# Designing a minibinder against an Actinomycetota thioesterase domain-containing protein

The target is a thioesterase domain-containing protein from Actinomycetota.

Target sequence: MSDTNDTSIPVEEFLKHMPYGMGGMNEKLGVELLYISAERVEGRMPVAGNEQPMGLLHGGASIALAETLGSVGSAIHAMANGGVAVGVDINATHHRAATSGYVHAVATAIHRGRTSAAYEIVITNDEGKRVCTSRITCAIVPADRFA

Starting binder sequence: PTREERLVRAIAAANNPSAEELAEMIRQLREAAKGAEPALRARVLELLDQNEGLVRRLPGMGPRKRKIWIGQIQIALLLIAMELVRDRRRRARR

Predicted complex (target, then binder):
């Protein structure tokens, strides 16, 4: 299971099978998925349009980006194992302001279990400097019971 | 291309498949699983049984819920097919 969960699925193929695509919130934020697997998810989000009142990237937007990536990784893991992922909690530490360009996020699996999955998400700016560190935990429930 | 590789392509290419089309994908994946390593075969068959159960529930869902679950089932079957391709390649290297 762990070896096979490293297989990436093309972003286009993943989204093609989602009736709401990225979803309304991610569309508003401009979140783009760039790489998808159970072990690793990559994405980015523009700063423009996502500013807080002082002109810096809103911390909540960073958290929404982290949530998206961790949830996608959890969903791939869960679907490969007959389940669906539901979010339980997320935390974040904001290290550095971002003022322009994009922020880039990488979610990496901390734990891929039968009943839970956890991901660390590191968000960096265009210069590769760490902007935010996040951790998300998702519960995995059997698909036939959740449907 | 192998049977497994053709299944990956066919499942990925299907656009909004019917319950009947999903059931056929499941049937073909069961056939492909017969050649897999025993532990993988057992796990795949269990997953396919679970997805077949979900397919049977599709007619009772409202239209919005049905579309969501068709997508979920299709991705699950694609991941299974990709796993069978990896298994075939691992066995071919021995």
């Amino acid at each position: 299971m762990s070896d096979t969960n490293d297989t990436s699925i093309p972003v286009e193929e993943f989204l093609k099978h989602m009736p709401y695509g990225m979803g309304g919130m991610n569309e508003k934020l401009g979140v783009e998925l760039l790489y998808i697997s159970a072990e690793r998810v990559e994405g980015r989000m523009p700063v423009a349009g996502n500013e807080q009142p002082m002109g810096l990237l809103h911390g909540g937007a960073s958290i929404a980006l982290a949530e998206t990536l961790g949830s996608v990784g959890s969903a791939i893991h869960a679907m490969a194992n007959g389940g669906v992922a539901v979010g339980v909690d997320i935390n974040a530490t904001h290290h550095r302001a971002a003022t322009s360009g994009y922020v880039h996020a990488v979610a990496t699996a901390i734990h891929r279990g039968r009943t839970s999955a956890a991901y660390e998400i590191v968000i960096t700016n265009d210069e590769g400097k760490r902007v935010c560190t996040s951790r998300i935990t998702c519960a995995i429930v059997p698909a036939d019971r959740f449907a | 291309p192998t049977r497994e590789e053709r299944l990956v392509r066919a499942i990925a290419a299907a656009n909004n498949p019917s319950a009947e089309e999903l059931a056929e994908m499941i049937r073909q994946l069961r056939e492909a699983a017969k050649g897999a390593e025993p532990a993988l075969r057992a796990r795949v068959l269990e997953l396919l049984d679970q997805n077949e159960g979900l397919v049977r529930r599709l007619p009772g869902m409202g239209p919005r819920k049905r579309k969501i679950w068709i997508g979920q089932i299709q991705i699950a079957l694609l991941l299974i097919a990709m796993e069978l391709v990896r298994d075939r390649r691992r066995r071919a290297r021995r």

All structures here are computed, and the effect of each mutation is inferred from those models rather than measured.

## Round 1: A13R and K65F

Binder Ala13, in helix 1, only grazes target Lys16, while Lys65, in helix 4, lies against target Ala147 and hydrogen-bonds to its backbone. The predicted effect of changing both is strongly negative, so the starting design remains the reference.

The variant has no reliable pose to inspect. Phenylalanine cannot make lysine's side-chain hydrogen bond, and arginine would bring positive charge near target Lys16, so either mutation could be responsible.

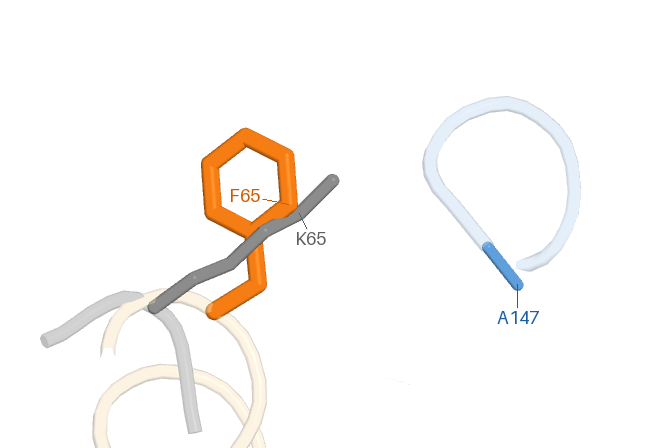
K65F beside target Ala147, with the old side chain in gray, the new one in orange and the target in blue. In every panel, a dashed line is a polar contact in that particular model; some don't hold up in repeat predictions, and the text doesn't count them.

## Round 2: R64L

Binder Arg64, in helix 4, rests against target Tyr20 and hydrogen-bonds to it. With leucine there, the design is predicted to bind more weakly, and the mutation is dropped.

The binder's placement becomes uncertain. A short hydrophobic side chain may be a poor substitute for a long, charged one at this spot.

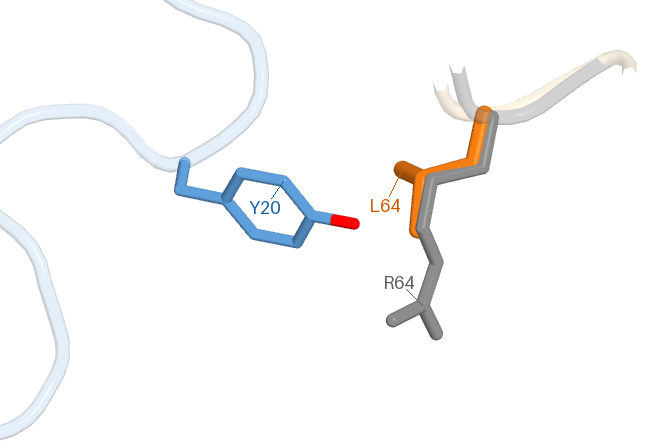
R64L near target Tyr20, with the variant superimposed on the earlier design's pose.

## Round 3: I68F and G71N

Both positions lie in binder helix 4, where Ile68 brushes target Pro19 and Tyr20, and Gly71 just reaches target His17. The pair has a large negative predicted effect, and neither mutation is kept.

No dependable pose emerges. Both mutations add bulk where the helix already approaches the target, so crowding is plausible, though their effects cannot be separated.

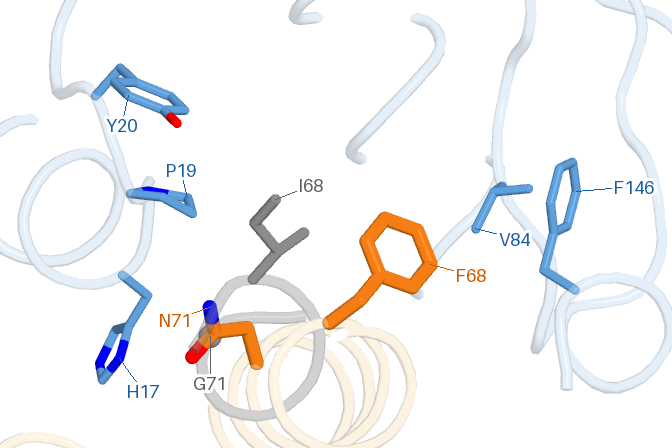
I68F and G71N with target His17, Pro19, Tyr20, Val84 and Phe146.

## Round 4: L47D and E83Q

Binder Leu47, in helix 3, sits against target Asn81, whereas Glu83, in helix 4, has no consistent partner. This variant is predicted to bind more weakly, leaving the reference unchanged.

Its pose is too uncertain to read. Aspartate might be costly to desolvate where leucine lay against the target, but E83Q could also contribute.

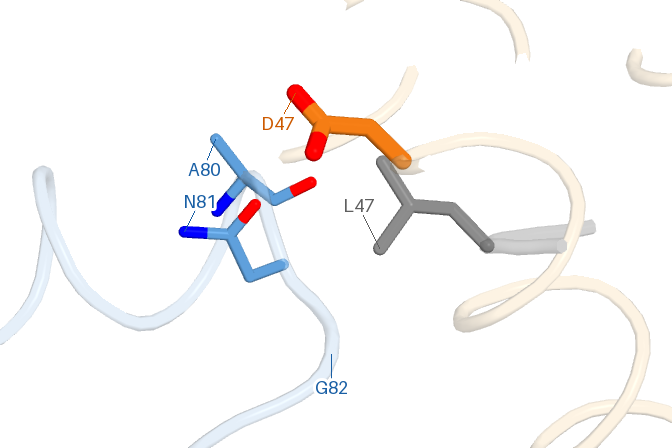
L47D beside target Ala80, Asn81 and Gly82.

## Round 5: R57H

From helix 3, binder Arg57 hydrogen-bonds to the backbone of target Asp144 and Ala147 and leans on the latter. Histidine has a strongly negative predicted effect and is discarded.

The binder cannot be placed with confidence. Histidine is shorter and mostly neutral, so it probably lacks the reach and charge that suit this stretch of target backbone.

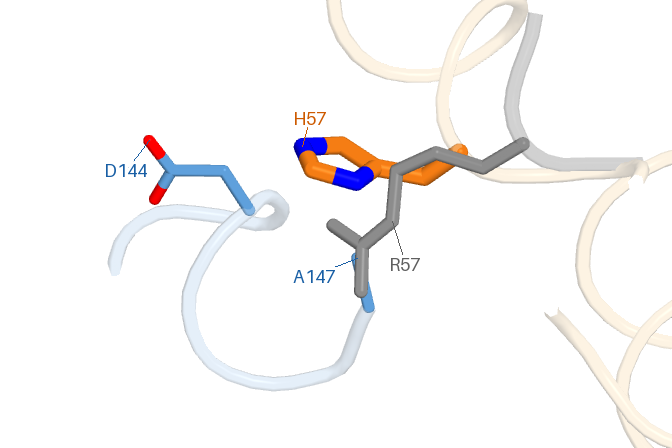
R57H with target Asp144 and Ala147.

## Round 6: Q74H

Binder Gln74, in helix 4, lies against target His17 and shares a hydrogen bond with it. Predicted binding is essentially unchanged by histidine, and the reference keeps glutamine.

His74 makes both of the same interactions, and binder Met82 picks up a contact with target Ile9. One polar side chain apparently stands in for the other.

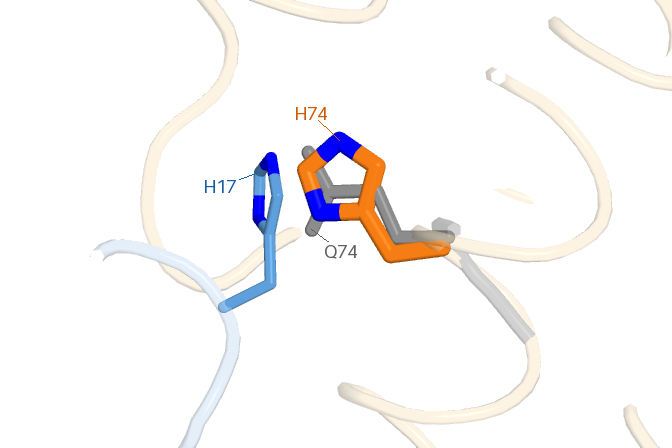
Q74H next to target His17.

## Round 7: L54F

Binder Leu54, in helix 3, nestles against target Ala143 and Asp144. The phenylalanine variant is predicted to bind far more weakly, so leucine stays.

There is no trustworthy pose to explain this. Since both residues are hydrophobic, the likely difficulty is fitting a larger, rigid ring against that target helix.

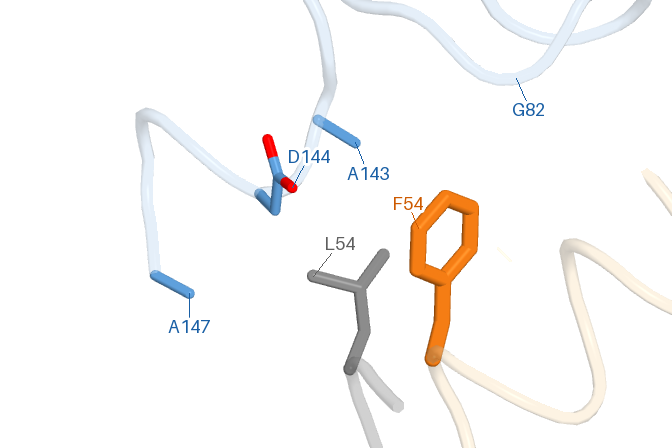
L54F among target Gly82, Ala143, Asp144 and Ala147.

## Round 8: R90L

Binder Arg90, near the end of helix 4, makes no persistent contact with the target. The predicted effect of leucine is neutral, and it is not adopted.

Leu90 finds no steady partner either, which suggests that the position lies outside the working interface.

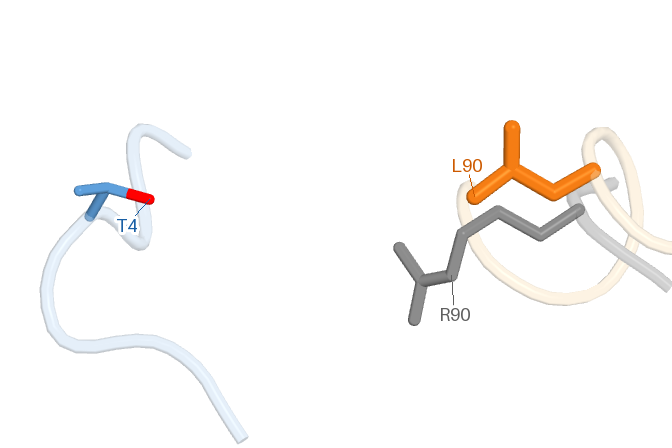
R90L shown with target Thr4.

## Round 9: Q72H

Binder Gln72, in helix 4, only skims target Met79. Here the predicted effect is strongly positive, and the Q72H design becomes the reference.

His72 now packs against target Met79. A flat imidazole ring probably offers methionine a better surface than a flexible glutamine does, while retaining polar character.

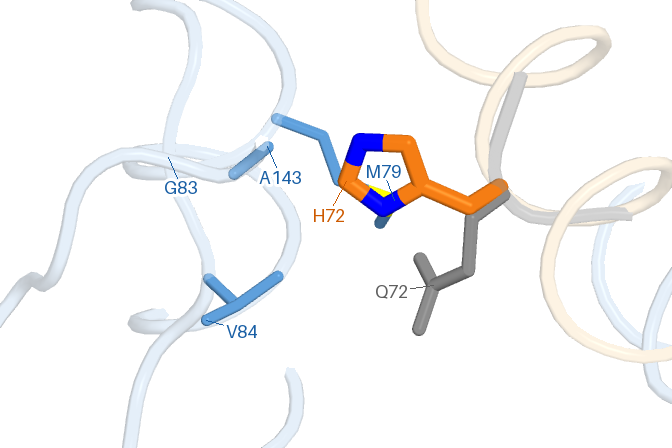
Q72H with target Met79, Gly83, Val84 and Ala143.

## Round 10: I68W

In the new reference, binder Ile68 rests on target Tyr20. Replacing it with tryptophan gives a design predicted to bind more weakly, so isoleucine is retained.

Trp68 contacts target Pro19 and Val84 instead, and binder Leu54 loses its contact with target Asp144. Together with round 3, this hints that large aromatic residues fit poorly at position 68, even when they find new partners.

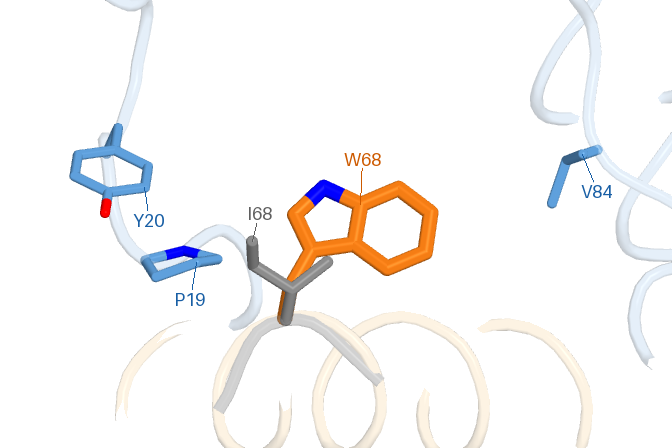
I68W among target Pro19, Tyr20 and Val84.

## Round 11: H72I

Binder His72, which lies against target Met79, becomes isoleucine. The predicted effect is negative, and histidine stays in the reference.

Ile72 touches both Phe14 and Met79 of the target, but the binder adopts a different pose. Hydrophobic contact alone therefore seems insufficient, and the ring's shape or polarity may matter.

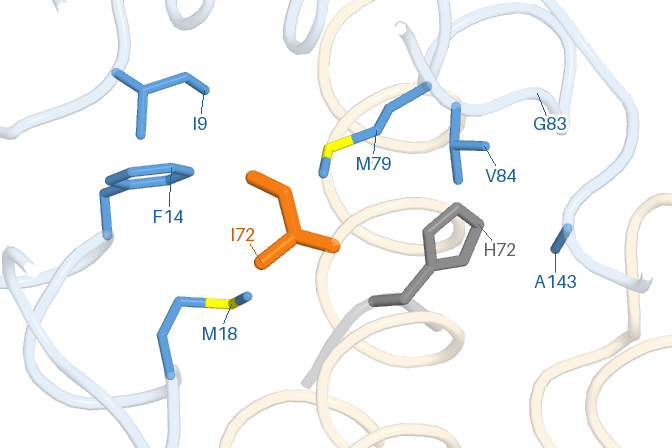
H72I with nearby target residues, including Phe14, Met18, Met79 and Val84.

## Round 12: Q50I

Binder Gln50, in helix 3, makes only glancing contact with target Asn81 and Gly82. With isoleucine, the design is predicted to bind more tightly, and Q50I joins Q72H in the reference.

Ile50 settles onto target Gly82, although binder Leu54 gives up its contact with target Asp144. Glycine leaves the loop backbone accessible, and a compact hydrophobic side chain may cover it well.

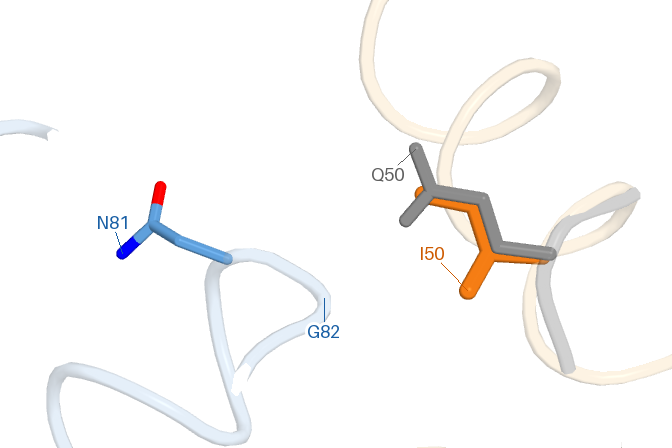
Q50I beside target Asn81 and Gly82.

## Round 13: K67S and L79I

In binder helix 4, Lys67 lies along target Pro19, and Leu79 fits against target Ile76, Met79 and Ala80. The combined predicted effect is negative, so both mutations are left behind.

Ser67 scarcely reaches Pro19, and Ile79 trades leucine's partners for target Ile9. Binder Glu83 gains a hydrogen bond to target Thr7. Lost packing at either mutated site could explain the decline.

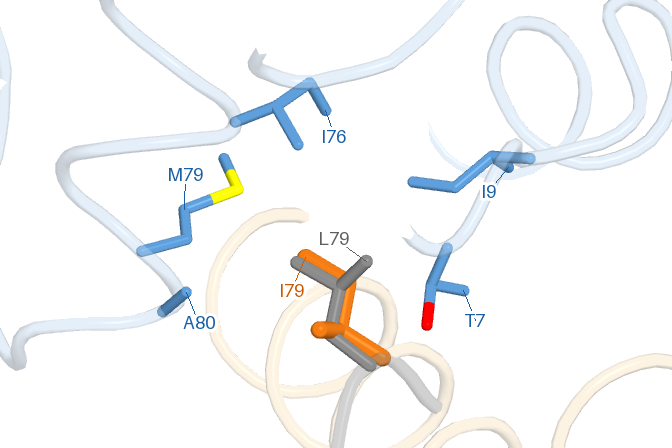
L79I with target Thr7, Ile9, Ile76, Met79 and Ala80.

## Round 14: A12S and R57K

Binder Ala12, in helix 1, hydrogen-bonds through its backbone to target Lys16. Binder Arg57 bonds to the backbone of target Asp144 and Ala147 and rests on Ala147. The double mutant is predicted to bind more tightly and becomes the reference.

Ser12 keeps the backbone bond and adds a hydrogen bond to target Glu13. Lys57 holds the Asp144 backbone but releases Ala147, and binder Leu54 regains its Asp144 contact. The serine hydroxyl may help, and lysine seems to preserve the reach and charge that histidine lacked, but neither mutation can be credited alone.

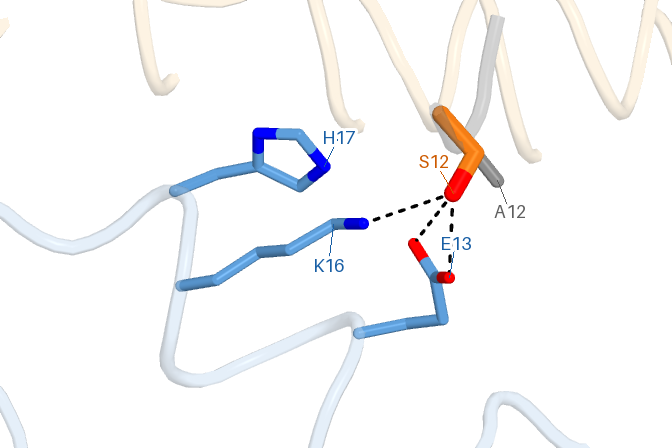
A12S near target Glu13, Lys16 and His17.

## Round 15: W69L and I75M

In binder helix 4, Trp69 spans target Val84, Ala143, Phe146 and Ala147, while Ile75 sits against target Phe14, His17 and Met79. Much weaker binding is predicted for this pair, and the reference stands.

Leu69 only grazes Ala143, whereas Met75 keeps isoleucine's partners. Elsewhere, binder Lys57 swaps its backbone bond for a salt bridge with target Asp144, and His72 reaches target Ala143. Binder Leu79 leaves target Ala80 and takes over target Ile9 from Leu78. Losing the broad indole surface is the likeliest cause, although W69L is not tested alone.

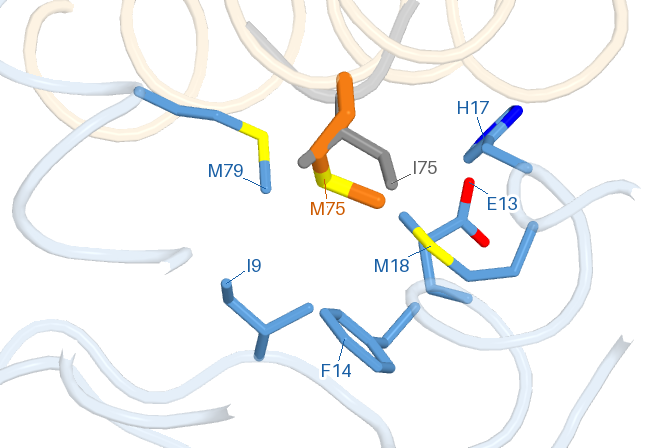
I75M with surrounding target residues, including Phe14, His17 and Met79.

## Round 16: R64K

Binder Arg64, still hydrogen-bonded to target Tyr20, becomes lysine. The prediction shows no appreciable change, so arginine remains.

Lys64 hardly contacts Tyr20, which suggests that the hydrogen bond is dispensable. Since leucine fared worse in round 2, length or positive charge may be what counts here.

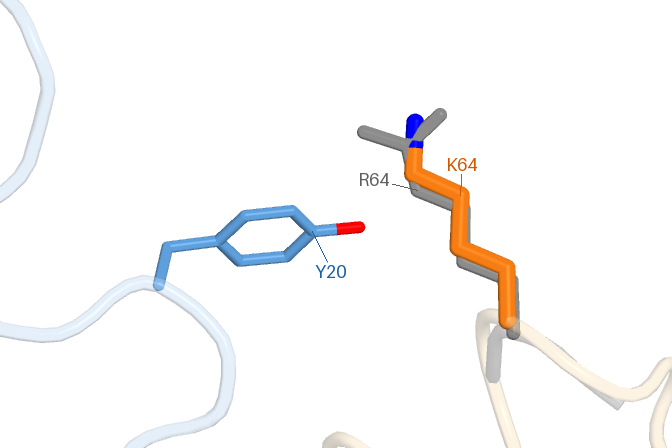
R64K next to target Tyr20.

## Round 17: S12E and I75N

Binder Ser12 hydrogen-bonds to target Glu13 and, through its backbone, to Lys16. Binder Ile75 contacts target Phe14, His17 and Met79. Together the mutations have a negative predicted effect, and neither is carried forward.

Glu12 keeps the backbone bond but presses a negative charge against Glu13. Asn75 retains the same neighbors and adds hydrogen bonds to His17 and the Phe14 backbone. Target Ile9 passes from binder Leu78 to Leu79 and Met82, and Met82 also reaches target Pro10. Charge repulsion, an amide in a largely hydrophobic site, or both may outweigh the new bonds.

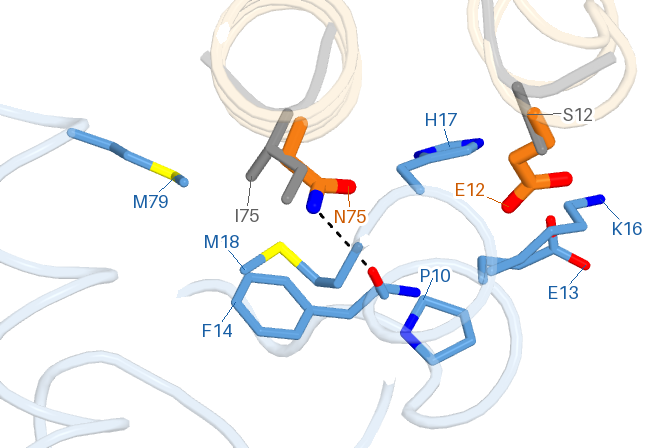
I75N and S12E with target residues including Glu13, Phe14, Lys16, His17 and Met79.

## The final design and what the target wants

The best design is the round 14 reference, carrying A12S, Q50I, R57K and Q72H. It is predicted to bind far more tightly than the start, and its interface is modelled with confidence.

Final binder sequence: PTREERLVRAISAANNPSAEELAEMIRQLREAAKGAEPALRARVLELLDINEGLVRKLPGMGPRKRKIWIGHIQIALLLIAMELVRDRRRRARR

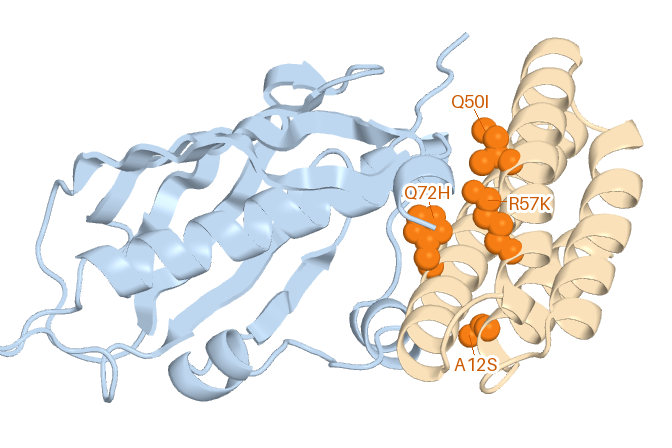
The final complex, with the target in pale blue, the binder in pale orange and side chains that differ from the start as orange spheres.

The predictions favor an interface carried mainly by binder helix 4. The clearest gain comes from histidine at 72, against target Met79. Around it, the models favor keeping Trp69 across target Val84, Ala143, Phe146 and Ala147, Ile75 against target Phe14, His17 and Met79, and Leu79 against target Ile76, Met79 and Ala80, though the evidence for these three comes from paired mutations. Binder position 64 accepts arginine or lysine, and 74 accepts glutamine or histidine.

On binder helix 3, the predictions favor aliphatic residues: isoleucine at 50 over target Gly82, leucine at 54 against target Ala143 and Asp144, and probably leucine at 47. Position 57 appears to need a long, positive side chain that reaches the target Asp144 backbone. On helix 1, a small hydrogen-bonding residue at 12 may suit target Glu13.

The predictions disfavor phenylalanine at binder position 54, large aromatics at 68, histidine at 57, leucine at 64 and isoleucine at 72. Less certainly, they argue against acidic residues at 12 or 47, a polar residue at 75 and a smaller side chain in place of Trp69.